# Antibody Fv variants against a cyanobacterial ferredoxin domain

The target was a (2Fe-2S) ferredoxin domain-containing protein from Leptolyngbyaceae.

Target sequence: MRQVLVCQYTNCLANGSAEVLQAFQQQAEAIATVVDCGCQGQCNMGPTVRVLPDEIWYCRVKPDDVPEIVQRHLQHGEVVDRLLHPRLHPNYL

Starting Fv, numbered sequentially along each chain: VH: EVQLVESGGGLVQPGRSLRLSCTTSGFTFSKHSLSWFRQAPGKGLEWVGFIRTKLLNSTAEYAAFVKGRFTISRDDSRSIAYLQMTSLKPEDTAVYYCSRRMKGHGPFAYWGQGTLVTVSS VL: DILMTQTPLSLSVTPGQPASISCKSSQSPLNSFGFRLRYWYLQKPGQSPQLLIYEASRRLSGVPERFSGSGSGTDFTLKIRRVEAEDVGVYYCMQDFFTTFTFGQGTKVEIK

Computed backbone of the complex, before any changes:
Amino acid sequence: MRQVLVCQYTNCLANGSAEVLQAFQQQAEAIATVVDCGCQGQCNMGPTVRVLPDEIWYCRVKPDDVPEIVQRHLQHGEVVDRLLHPRLHPNYL
Amino acid sequence: EVQLVESGGGLVQPGRSLRLSCTTSGFTFSKHSLSWFRQAPGKGLEWVGFIRTKLLNSTAEYAAFVKGRFTISRDDSRSIAYLQMTSLKPEDTAVYYCSRRMKGHGPFAYWGQGTLVTVSS
Amino acid sequence: DILMTQTPLSLSVTPGQPASISCKSSQSPLNSFGFRLRYWYLQKPGQSPQLLIYEASRRLSGVPERFSGSGSGTDFTLKIRRVEAEDVGVYYCMQDFFTTFTFGQGTKVEIK
């Protein structure tokens, strides 16, 4: 089962990551383990969401983005390109 | 432009096998799941199954009526998806479509033209 | 098995009159988001299905404003405020249950 790590560190919280965490908890509980986490080193790109074991990092995630991540990535394996961290996935695109 | 083209349909006897292909272009196939649907002559649309990307190990899901008779696979290097049908029955007679999701959390919006499979003695 | 019951199965409509098509699912979606994973397709004669409405109520770009979708609970509805000749065909509701997809039986719409 995939793990969805939603950063709850200071900068991510300031940008609404508590609401992002809640959205994942409401929408993904049947298919993924959703956990809050501390700083993953990318808080300047917050709210950050990391999916394991895929090692996919999403940045600037808003609550309205969560349905797309759940439906495409978690259910179908389709990475959501527009949300990808620009520096951690240079070859993915 | 996104294109999907189904092929491999034809007349086949009950109990036999047939493999359909969905040849895709205009998008990076390996990044997308792919779904099969069917429509019996004069009847409604019916979902057959879908195949996930390699990120989720190319696993597939199937409608209940499939009962292990069909297998969906993909060849990402050629941008082709397959529907392998075995133990075919007359009730499998249909036009078979492949389809891709639109971006966002939208549904299947890109469809091929379909290929007819007729299962008859 | 999940069933989508679509009513009516056939409509004969005078141009300019309204039309309403409903769908009812035999099972609720797995979570609250699933109620938004409800769609309407039109299949015109001799064509592949075309998407009209997604997320229960959002029109795809290019779909006329006379089409509207709504839904509550296990029920959702497509309405055509003023039916035109180009609207003929078979309308299908569809619901995404995350790992499965289910269509209604279809509603044939004709102009009289």
């Amino acid at each position: 089962m995939r793990q969805v790590l939603v950063c709850q560190y200071t900068n991510c919280l300031a940008n609404g990551s508590a609401e992002v965490l809640q959205a994942f908890q409401q929408q993904a509980e049947a298919i993924a383990t959703v956990v809050d986490c501390g700083c993953q080193g990318q808080c300047n790109m917050g709210p950050t969401v990391r999916v394991l074991p895929d090692e996919i990092w999403y940045c600037r995630v808003k609550p309205d983005d969560v349905p797309e991540i759940v439906q495409r990535h978690l259910q179908h394996g389709e990475v959501v390109d527009r949300l990808l961290h620009p520096r951690l996935h240079p070859n993915y695109l | 432009e996104v294109q999907l083209v189904e092929s491999g349909g034809g007349l086949v006897q009950p109990g036999r096998s047939l493999r359909l292909s969905c040849t895709t272009s205009g998008f990076t196939f390996s990044k997308h799941s792919l779904s099969w649907f069917r429509q019996a002559p004069g009847k409604g649309l019916e979902w057959v199954g879908f195949i996930r990307t390699k990120l989720l190990n190319s696993t597939a899901e199937y409608a209940a009526f499939v009962k292990g008779r069909f297998t969906i696979s993909r060849d990402d290097s050629r941008s082709i998806a397959y529907l392998q049908m075995t133990s075919l029955k007359p009730e499998d007679t249909a036009v078979y479509y492949c389809s891709r999701r639109m971006k966002g959390h939208g549904p299947f919006a890109y469809w091929g033209q379909g290929t007819l499979v007729t299962v008859s003695s | 098995d999940i069933l989508m019951t679509q009513t009516p199965l056939s409509l004969s409509v005078t141009p300019g009159q309204p039309a309403s098509i409903s769908c009812k699912s035999s099972q609720s979606p797995l979570n609250s988001f699933g109620f938004r994973l409800r769609y309407w397709y039109l299949q015109k004669p001799g064509q592949s299905p075309q998407l009209l409405i997604y997320e229960a109520s959002r029109r795809l770009s290019g779909v006329p404003e006379r089409f509207s979708g709504s839904g509550s609970g296990t029920d959702f509805t497509l309405k055509i405020r003023r039916v035109e000749a180009e609207d003929v065909g078979v309308y299908y509701c569809m619901q995404d249950f995350f790992t499965t997809f289910t269509f209604g039986q279809g509603t044939k719409v004709e102009i009289k």

All structures and effects on binding came from computational prediction, and none was confirmed by experiment.

## 1. VH 55 and 101

The first candidate combined VH p.Leu55Asn and p.Arg101Gln. In the starting design, the initial reference, Leu55 in CDR-H2 lay against target Asp54, His73 and Gly77 and made a backbone hydrogen bond to Arg2. Arg101 in CDR-H3 rested on target His76.

The variant showed greatly reduced predicted binding and was discarded. No reliable complex emerged. The shorter amides may have offered too little packing surface, but their effects could not be separated.

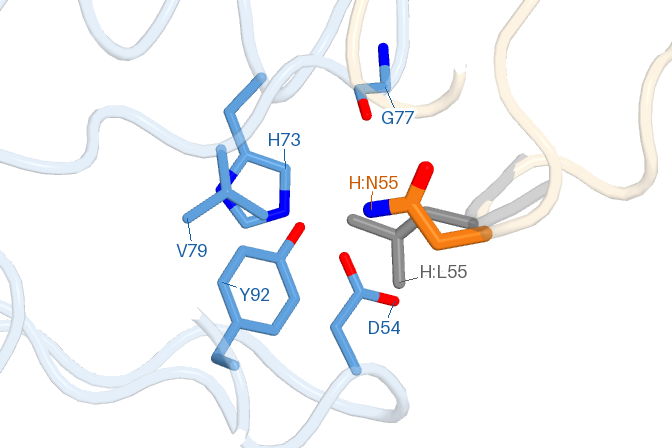
VH p.Leu55Asn overlaid on the reference pose near target Asp54, His73 and Gly77, with the old side chain gray, the new one orange and target residues blue. Throughout, dashed lines are the polar contacts of just the one model drawn; the discussion ignores those that don't recur across predictions.

## 2. VL 32, 96 and 97

VL p.Ser32Gly in CDR-L1 was combined with p.Asp96Ser and p.Phe97Tyr in CDR-L3. Only Asp96 had held a steady contact, a hydrogen bond to target Gln71.

Swapping these in left a much weaker predicted binder, and the reference stood. The Fv could not be placed with confidence, so the contacts did not identify a cause.

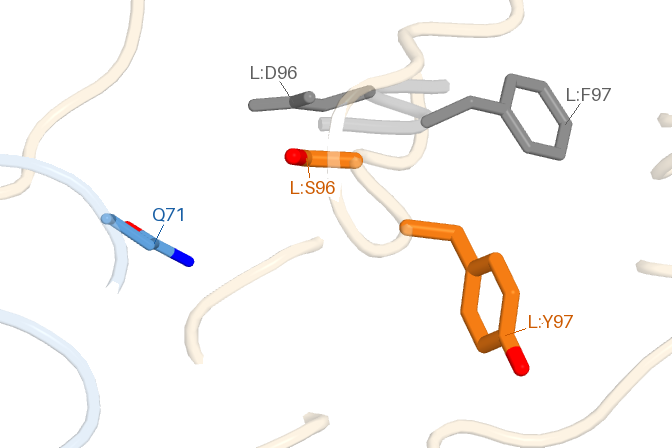
VL p.Asp96Ser and p.Phe97Tyr with target Gln71.

## 3. VH 32

VH p.His32Arg replaced a CDR-H1 histidine that only grazed target Glu78.

The target was predicted to be held about equally tightly, and the reference was retained. Arg32 packed against Glu78 and formed a salt bridge with it, but also approached target Arg72. Attraction and repulsion may have roughly cancelled.

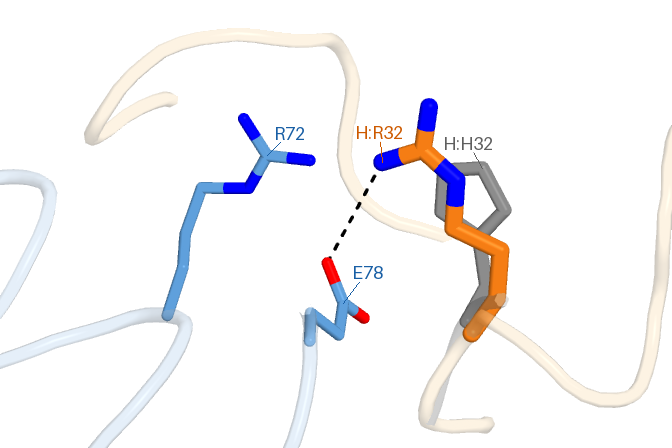
VH p.His32Arg with target Arg72 and Glu78.

## 4. VH 53 and VL 37

This candidate paired VH p.Thr53Asn with VL p.Leu37Val. Thr53 in CDR-H2 had shared a backbone hydrogen bond with target His76, and had both packed against Gly77 and bonded to its backbone. Leu37 in CDR-L1 had brushed target Gln71.

Under these mutations the modelled interface became far weaker, and neither was kept. No dependable pose was obtained. Losing the branched threonine may have unsettled CDR-H2, although the valine could also have contributed.

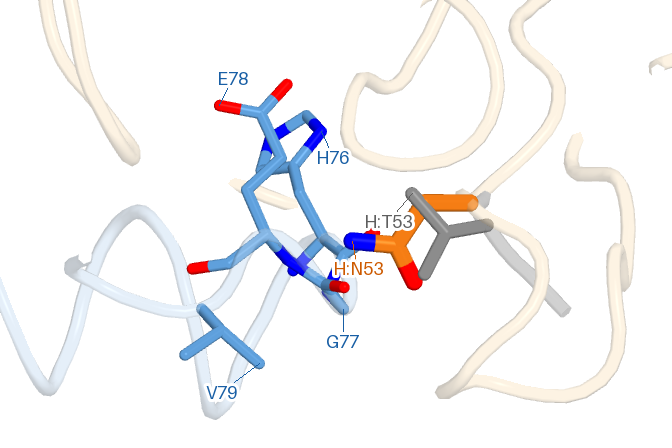
VH p.Thr53Asn overlaid on the reference pose near target His76, Gly77 and Glu78.

## 5. VH 32, VL 96 and VL 98

VH p.His32Arg returned alongside VL p.Asp96Ser and p.Phe98Leu. His32 had skimmed target Glu78, Asp96 had hydrogen-bonded to Gln71, and Phe98 had packed against Gln75.

Together they left the Fv binding more tightly in the prediction, and this candidate became the reference. Arg32 again bridged to Glu78 near Arg72, Ser96 made no steady contact, and Leu98 scarcely reached Gln75. Since Arg32 alone had been neutral, the gain probably involved CDR-L3, though its reduced contacts did not explain how.

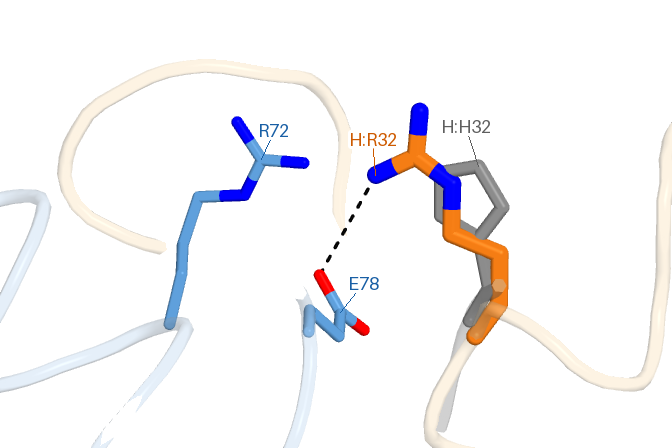
VH p.His32Arg with target Arg72 and Glu78.

## 6. VH 33

VH p.Ser33Thr added a methyl group in CDR-H1. Ser33 had packed against target His76 and hydrogen-bonded to both His76 and Glu78, the latter also through its own backbone.

The variant showed sharply reduced computed binding and was rejected. Thr33 kept the Glu78 bonds but lost the one to His76. VH Thr53 and Arg101 also lost their His76 contacts, which a new salt bridge from VH Arg32 to target Asp81 did not offset. The site was probably too tight for a larger side chain.

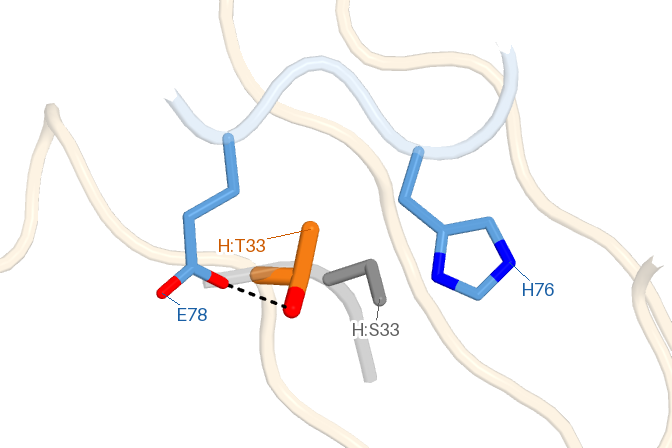
VH p.Ser33Thr with target His76 and Glu78.

## 7. VL 98

VL p.Leu98Gln put a polar amide in place of a leucine in marginal contact with target Gln75.

The swap gave an about equally good predicted binder, so Leu98 stayed. Gln98 only brushed target Ala30 and Gln75, suggesting that this side chain contributed little in this pose.

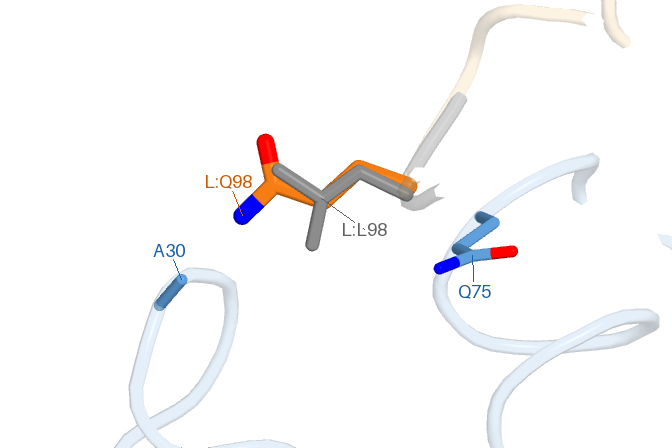
VL p.Leu98Gln with target Ala30 and Gln75.

## 8. VH 106

VH p.Gly106Asp introduced a charge into CDR-H3, where the glycine had lightly touched target Gln71.

With aspartate, the target was expected to be held far more weakly, and glycine was kept. Asp106 found no steady partner. VH His105 lost its packing on target Pro67 and VH Arg101 neared target Arg72, although VL Ser96 gained a hydrogen bond to Gln71. The loop may have needed glycine's small size or backbone freedom.

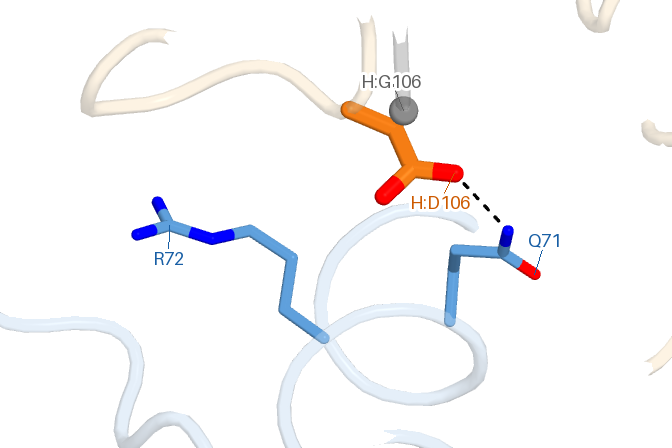
VH p.Gly106Asp with target Gln71 and Arg72.

## 9. VH 33

VH p.Ser33Asp replaced the hydroxyl that bonded to target His76 and Glu78 with a carboxylate.

The predicted interface became much weaker, and the reference was unchanged. No credible pose was found. Like threonine, aspartate probably crowded the site, and it would also have brought a negative charge beside Glu78.

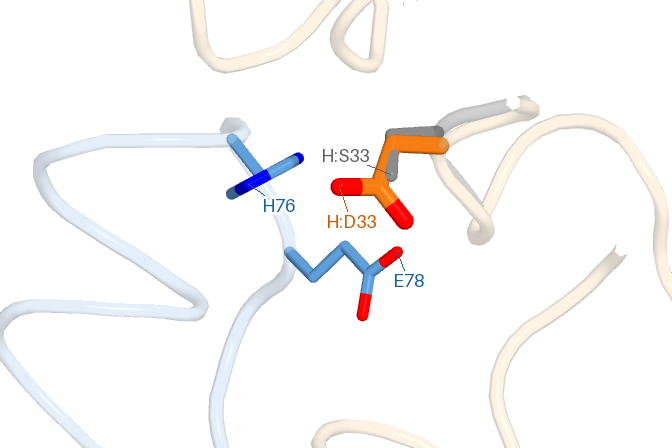
VH p.Ser33Asp overlaid on the reference pose near target His76 and Glu78.

## 10. VH 101

VH p.Arg101Phe exchanged the arginine lying against target His76 for an aromatic residue.

The mutation left the Fv binding more tightly in the model and was carried forward. Phe101 packed against both His76 and Gln71, while VH Leu55 lost contact with target His73. A neutral ring probably offered a broader packing face and removed a positive charge from the neighborhood of target Arg72.

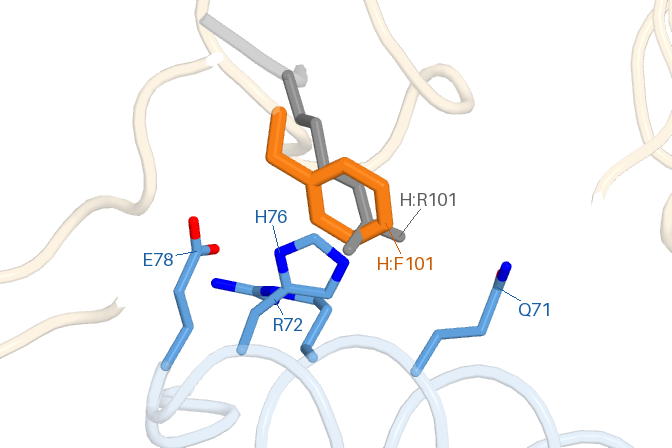
VH p.Arg101Phe with target Gln71, Arg72, His76 and Glu78.

## 11. VH 56 and VL 99

VH p.Leu56Gln was paired with VL p.Thr99Ile. Leu56 in CDR-H2 had covered target His76 and Gly77, whereas Thr99 in CDR-L3 had no stable contact.

The variant showed greatly reduced predicted binding and was dropped. Gln56 hydrogen-bonded to target Asp54 and the backbones of His73 and Gly77, and Ile99 packed against Gln75. However, VH Thr53 and Leu55 lost their backbone bonds to target His76 and Arg2, respectively. The new polar contacts may have come at the cost of CDR-H2's fit, though neither mutation was tested alone.

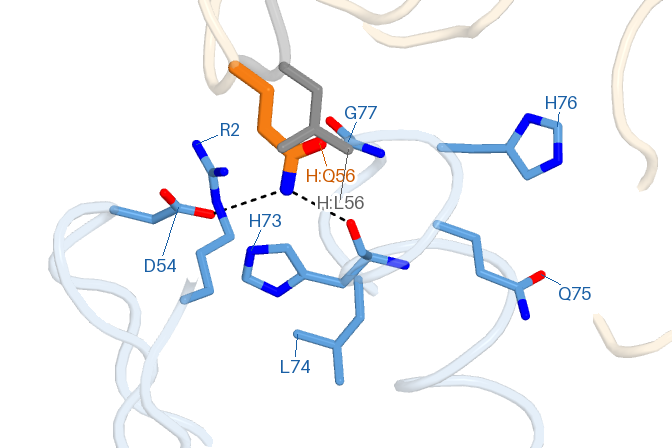
VH p.Leu56Gln with target Arg2, Asp54, His73, His76 and Gly77.

## 12. VH 32, 55 and 102

This candidate carried VH p.Arg32Lys, p.Leu55Tyr and p.Met102Phe. Arg32 had formed the salt bridge with target Glu78, Leu55 had packed against Asp54 and Gly77, and Met102 had grazed Arg72.

The substitutions produced a far weaker predicted binder, and none was adopted. Lys32 lost the salt bridge yet remained near Arg72. Tyr55 exchanged Gly77 for target Val79 and Tyr92, and Phe102 made a backbone hydrogen bond to Arg72. Uncompensated repulsion at Lys32 was one plausible cause, and the added aromatic bulk another.

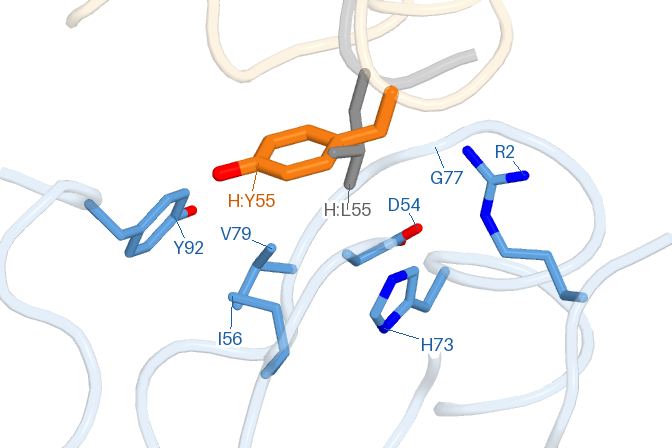
VH p.Leu55Tyr with target Asp54, Gly77, Val79 and Tyr92.

## 13. VH 52 and VL 37

VH p.Arg52Gln accompanied VL p.Leu37Phe. Arg52 in CDR-H2 had lain against target His76 and hydrogen-bonded to the Gln75 backbone. Leu37 had packed against target Gln71.

The target was predicted to be held much more weakly, so the reference stood. The pose shifted: Gln52 bonded to target Arg2 and packed against Gly77, while Phe37 only skimmed Val70, Gln71 and Gln75. VH Ser33 lost its packing on His76. Poorer enclosure of that histidine may have contributed, but the responsible mutation was not isolated.

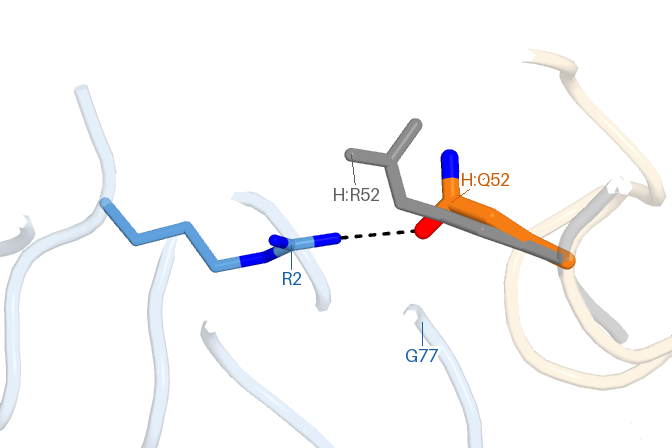
VH p.Arg52Gln with target Arg2 and Gly77, the earlier binder overlaid on the new pose.

## 14. VH 53 and 105

VH p.Thr53Ile was combined with VH p.His105Thr. Thr53 had hydrogen-bonded to the backbones of target His76 and Gly77, while His105 in CDR-H3 no longer had a steady contact.

Under this pair the computed interface became stronger, and the candidate became the reference. The pose shifted, with Ile53 bonding backbone to backbone with Gly77 and packing against target Glu78, Val79 and Tyr92. VH Arg52 moved from His76 to Gly77, close to the like-charged target Arg2. Thr105 had no steady partner. Isoleucine, branched like threonine but more hydrophobic, plausibly suited the Val79 and Tyr92 surface, although an indirect effect of Thr105 remained possible.

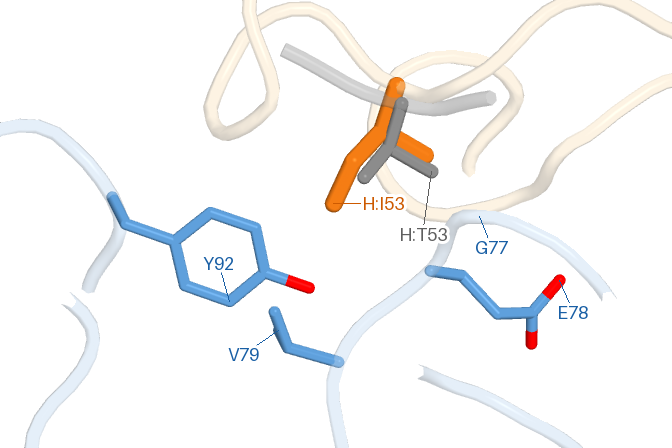
VH p.Thr53Ile with target Gly77, Glu78, Val79 and Tyr92, the earlier binder overlaid on the new pose.

## 15. VL 37

VL p.Leu37Tyr enlarged the residue packed against target Gln71.

The Fv was expected to bind about as tightly as before, and leucine was retained. Tyr37 packed against target Gln75 instead, and VL Asn31 and Arg36 gained contacts with target Gln26 and Pro67, respectively. The ring apparently traded one contact for another, with no net benefit from the additions.

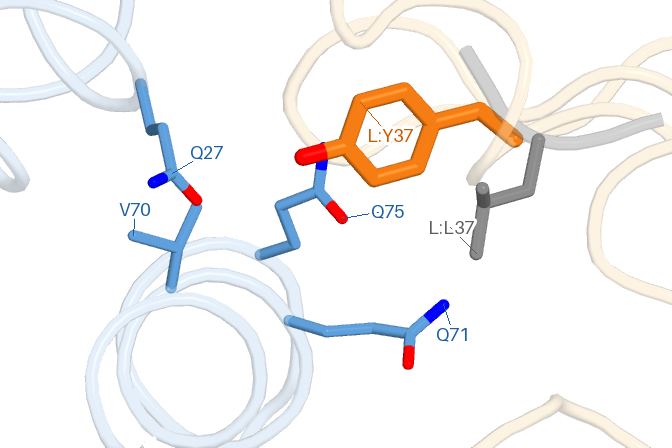
VL p.Leu37Tyr with target Gln27, Val70, Gln71 and Gln75.

## 16. VH 103 and VL 99

VH p.Lys103Arg was paired with VL p.Thr99Ser. In the reference, Lys103 in CDR-H3 packed against target Arg72 and Thr99 against target Gln75.

The variant showed greatly reduced predicted binding and was rejected. No trustworthy pose remained. A bulkier cation beside Arg72, the loss of threonine's methyl group at Gln75, or both could have been responsible.

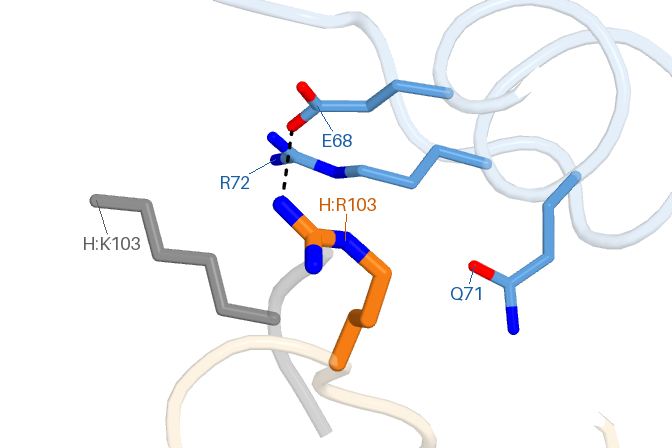
VH p.Lys103Arg with target Glu68, Gln71 and Arg72.

## Final design and preferences of the target

Candidate 14 was the best overall, with a confidently modelled interface and far stronger predicted binding than the start. It carried VH p.His32Arg, p.Thr53Ile, p.Arg101Phe and p.His105Thr, with VL p.Asp96Ser and p.Phe98Leu.

Final sequence: VH: EVQLVESGGGLVQPGRSLRLSCTTSGFTFSKRSLSWFRQAPGKGLEWVGFIRIKLLNSTAEYAAFVKGRFTISRDDSRSIAYLQMTSLKPEDTAVYYCSRFMKGTGPFAYWGQGTLVTVSS VL: DILMTQTPLSLSVTPGQPASISCKSSQSPLNSFGFRLRYWYLQKPGQSPQLLIYEASRRLSGVPERFSGSGSGTDFTLKIRRVEAEDVGVYYCMQSFLTTFTFGQGTKVEIK

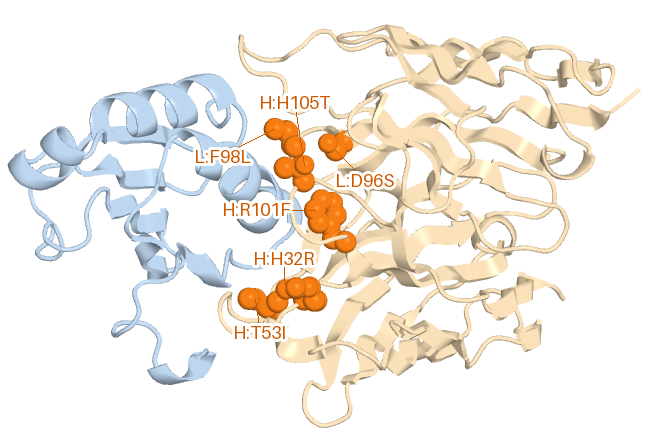
The final complex, with the target pale blue, the binder pale orange and side chains differing from the start as orange spheres.

The predictions favored a binder centered on target residues Gln71 to Val79. Target His76 was best served by aromatic neighbors at VH 50, VH 101 and VL 101, and the phenylalanine at VH 101 was the only gain traced to a single mutation. Target Glu78 was met by a small hydroxyl at VH 33 and an arginine at VH 32, although that salt bridge alone brought no gain.

Aliphatic side chains at VH 53, 55 and 56 were favored over the patch formed by target Ile56, Gly77, Val79 and Tyr92. At the other flank, VL 37 accepted leucine or tyrosine near target Gln71 and Gln75, and VL 98 accepted leucine or glutamine in the earlier pose.

The predictions most clearly disfavored threonine or aspartate at VH 33 and aspartate in place of VH Gly106. Amides at VH 52, 53, 55 or 56 also appeared best avoided, though each was tested only with another mutation. Additional hydrogen bonds did not reliably help when the packing and backbone contacts around target His76 and Gly77 were disturbed.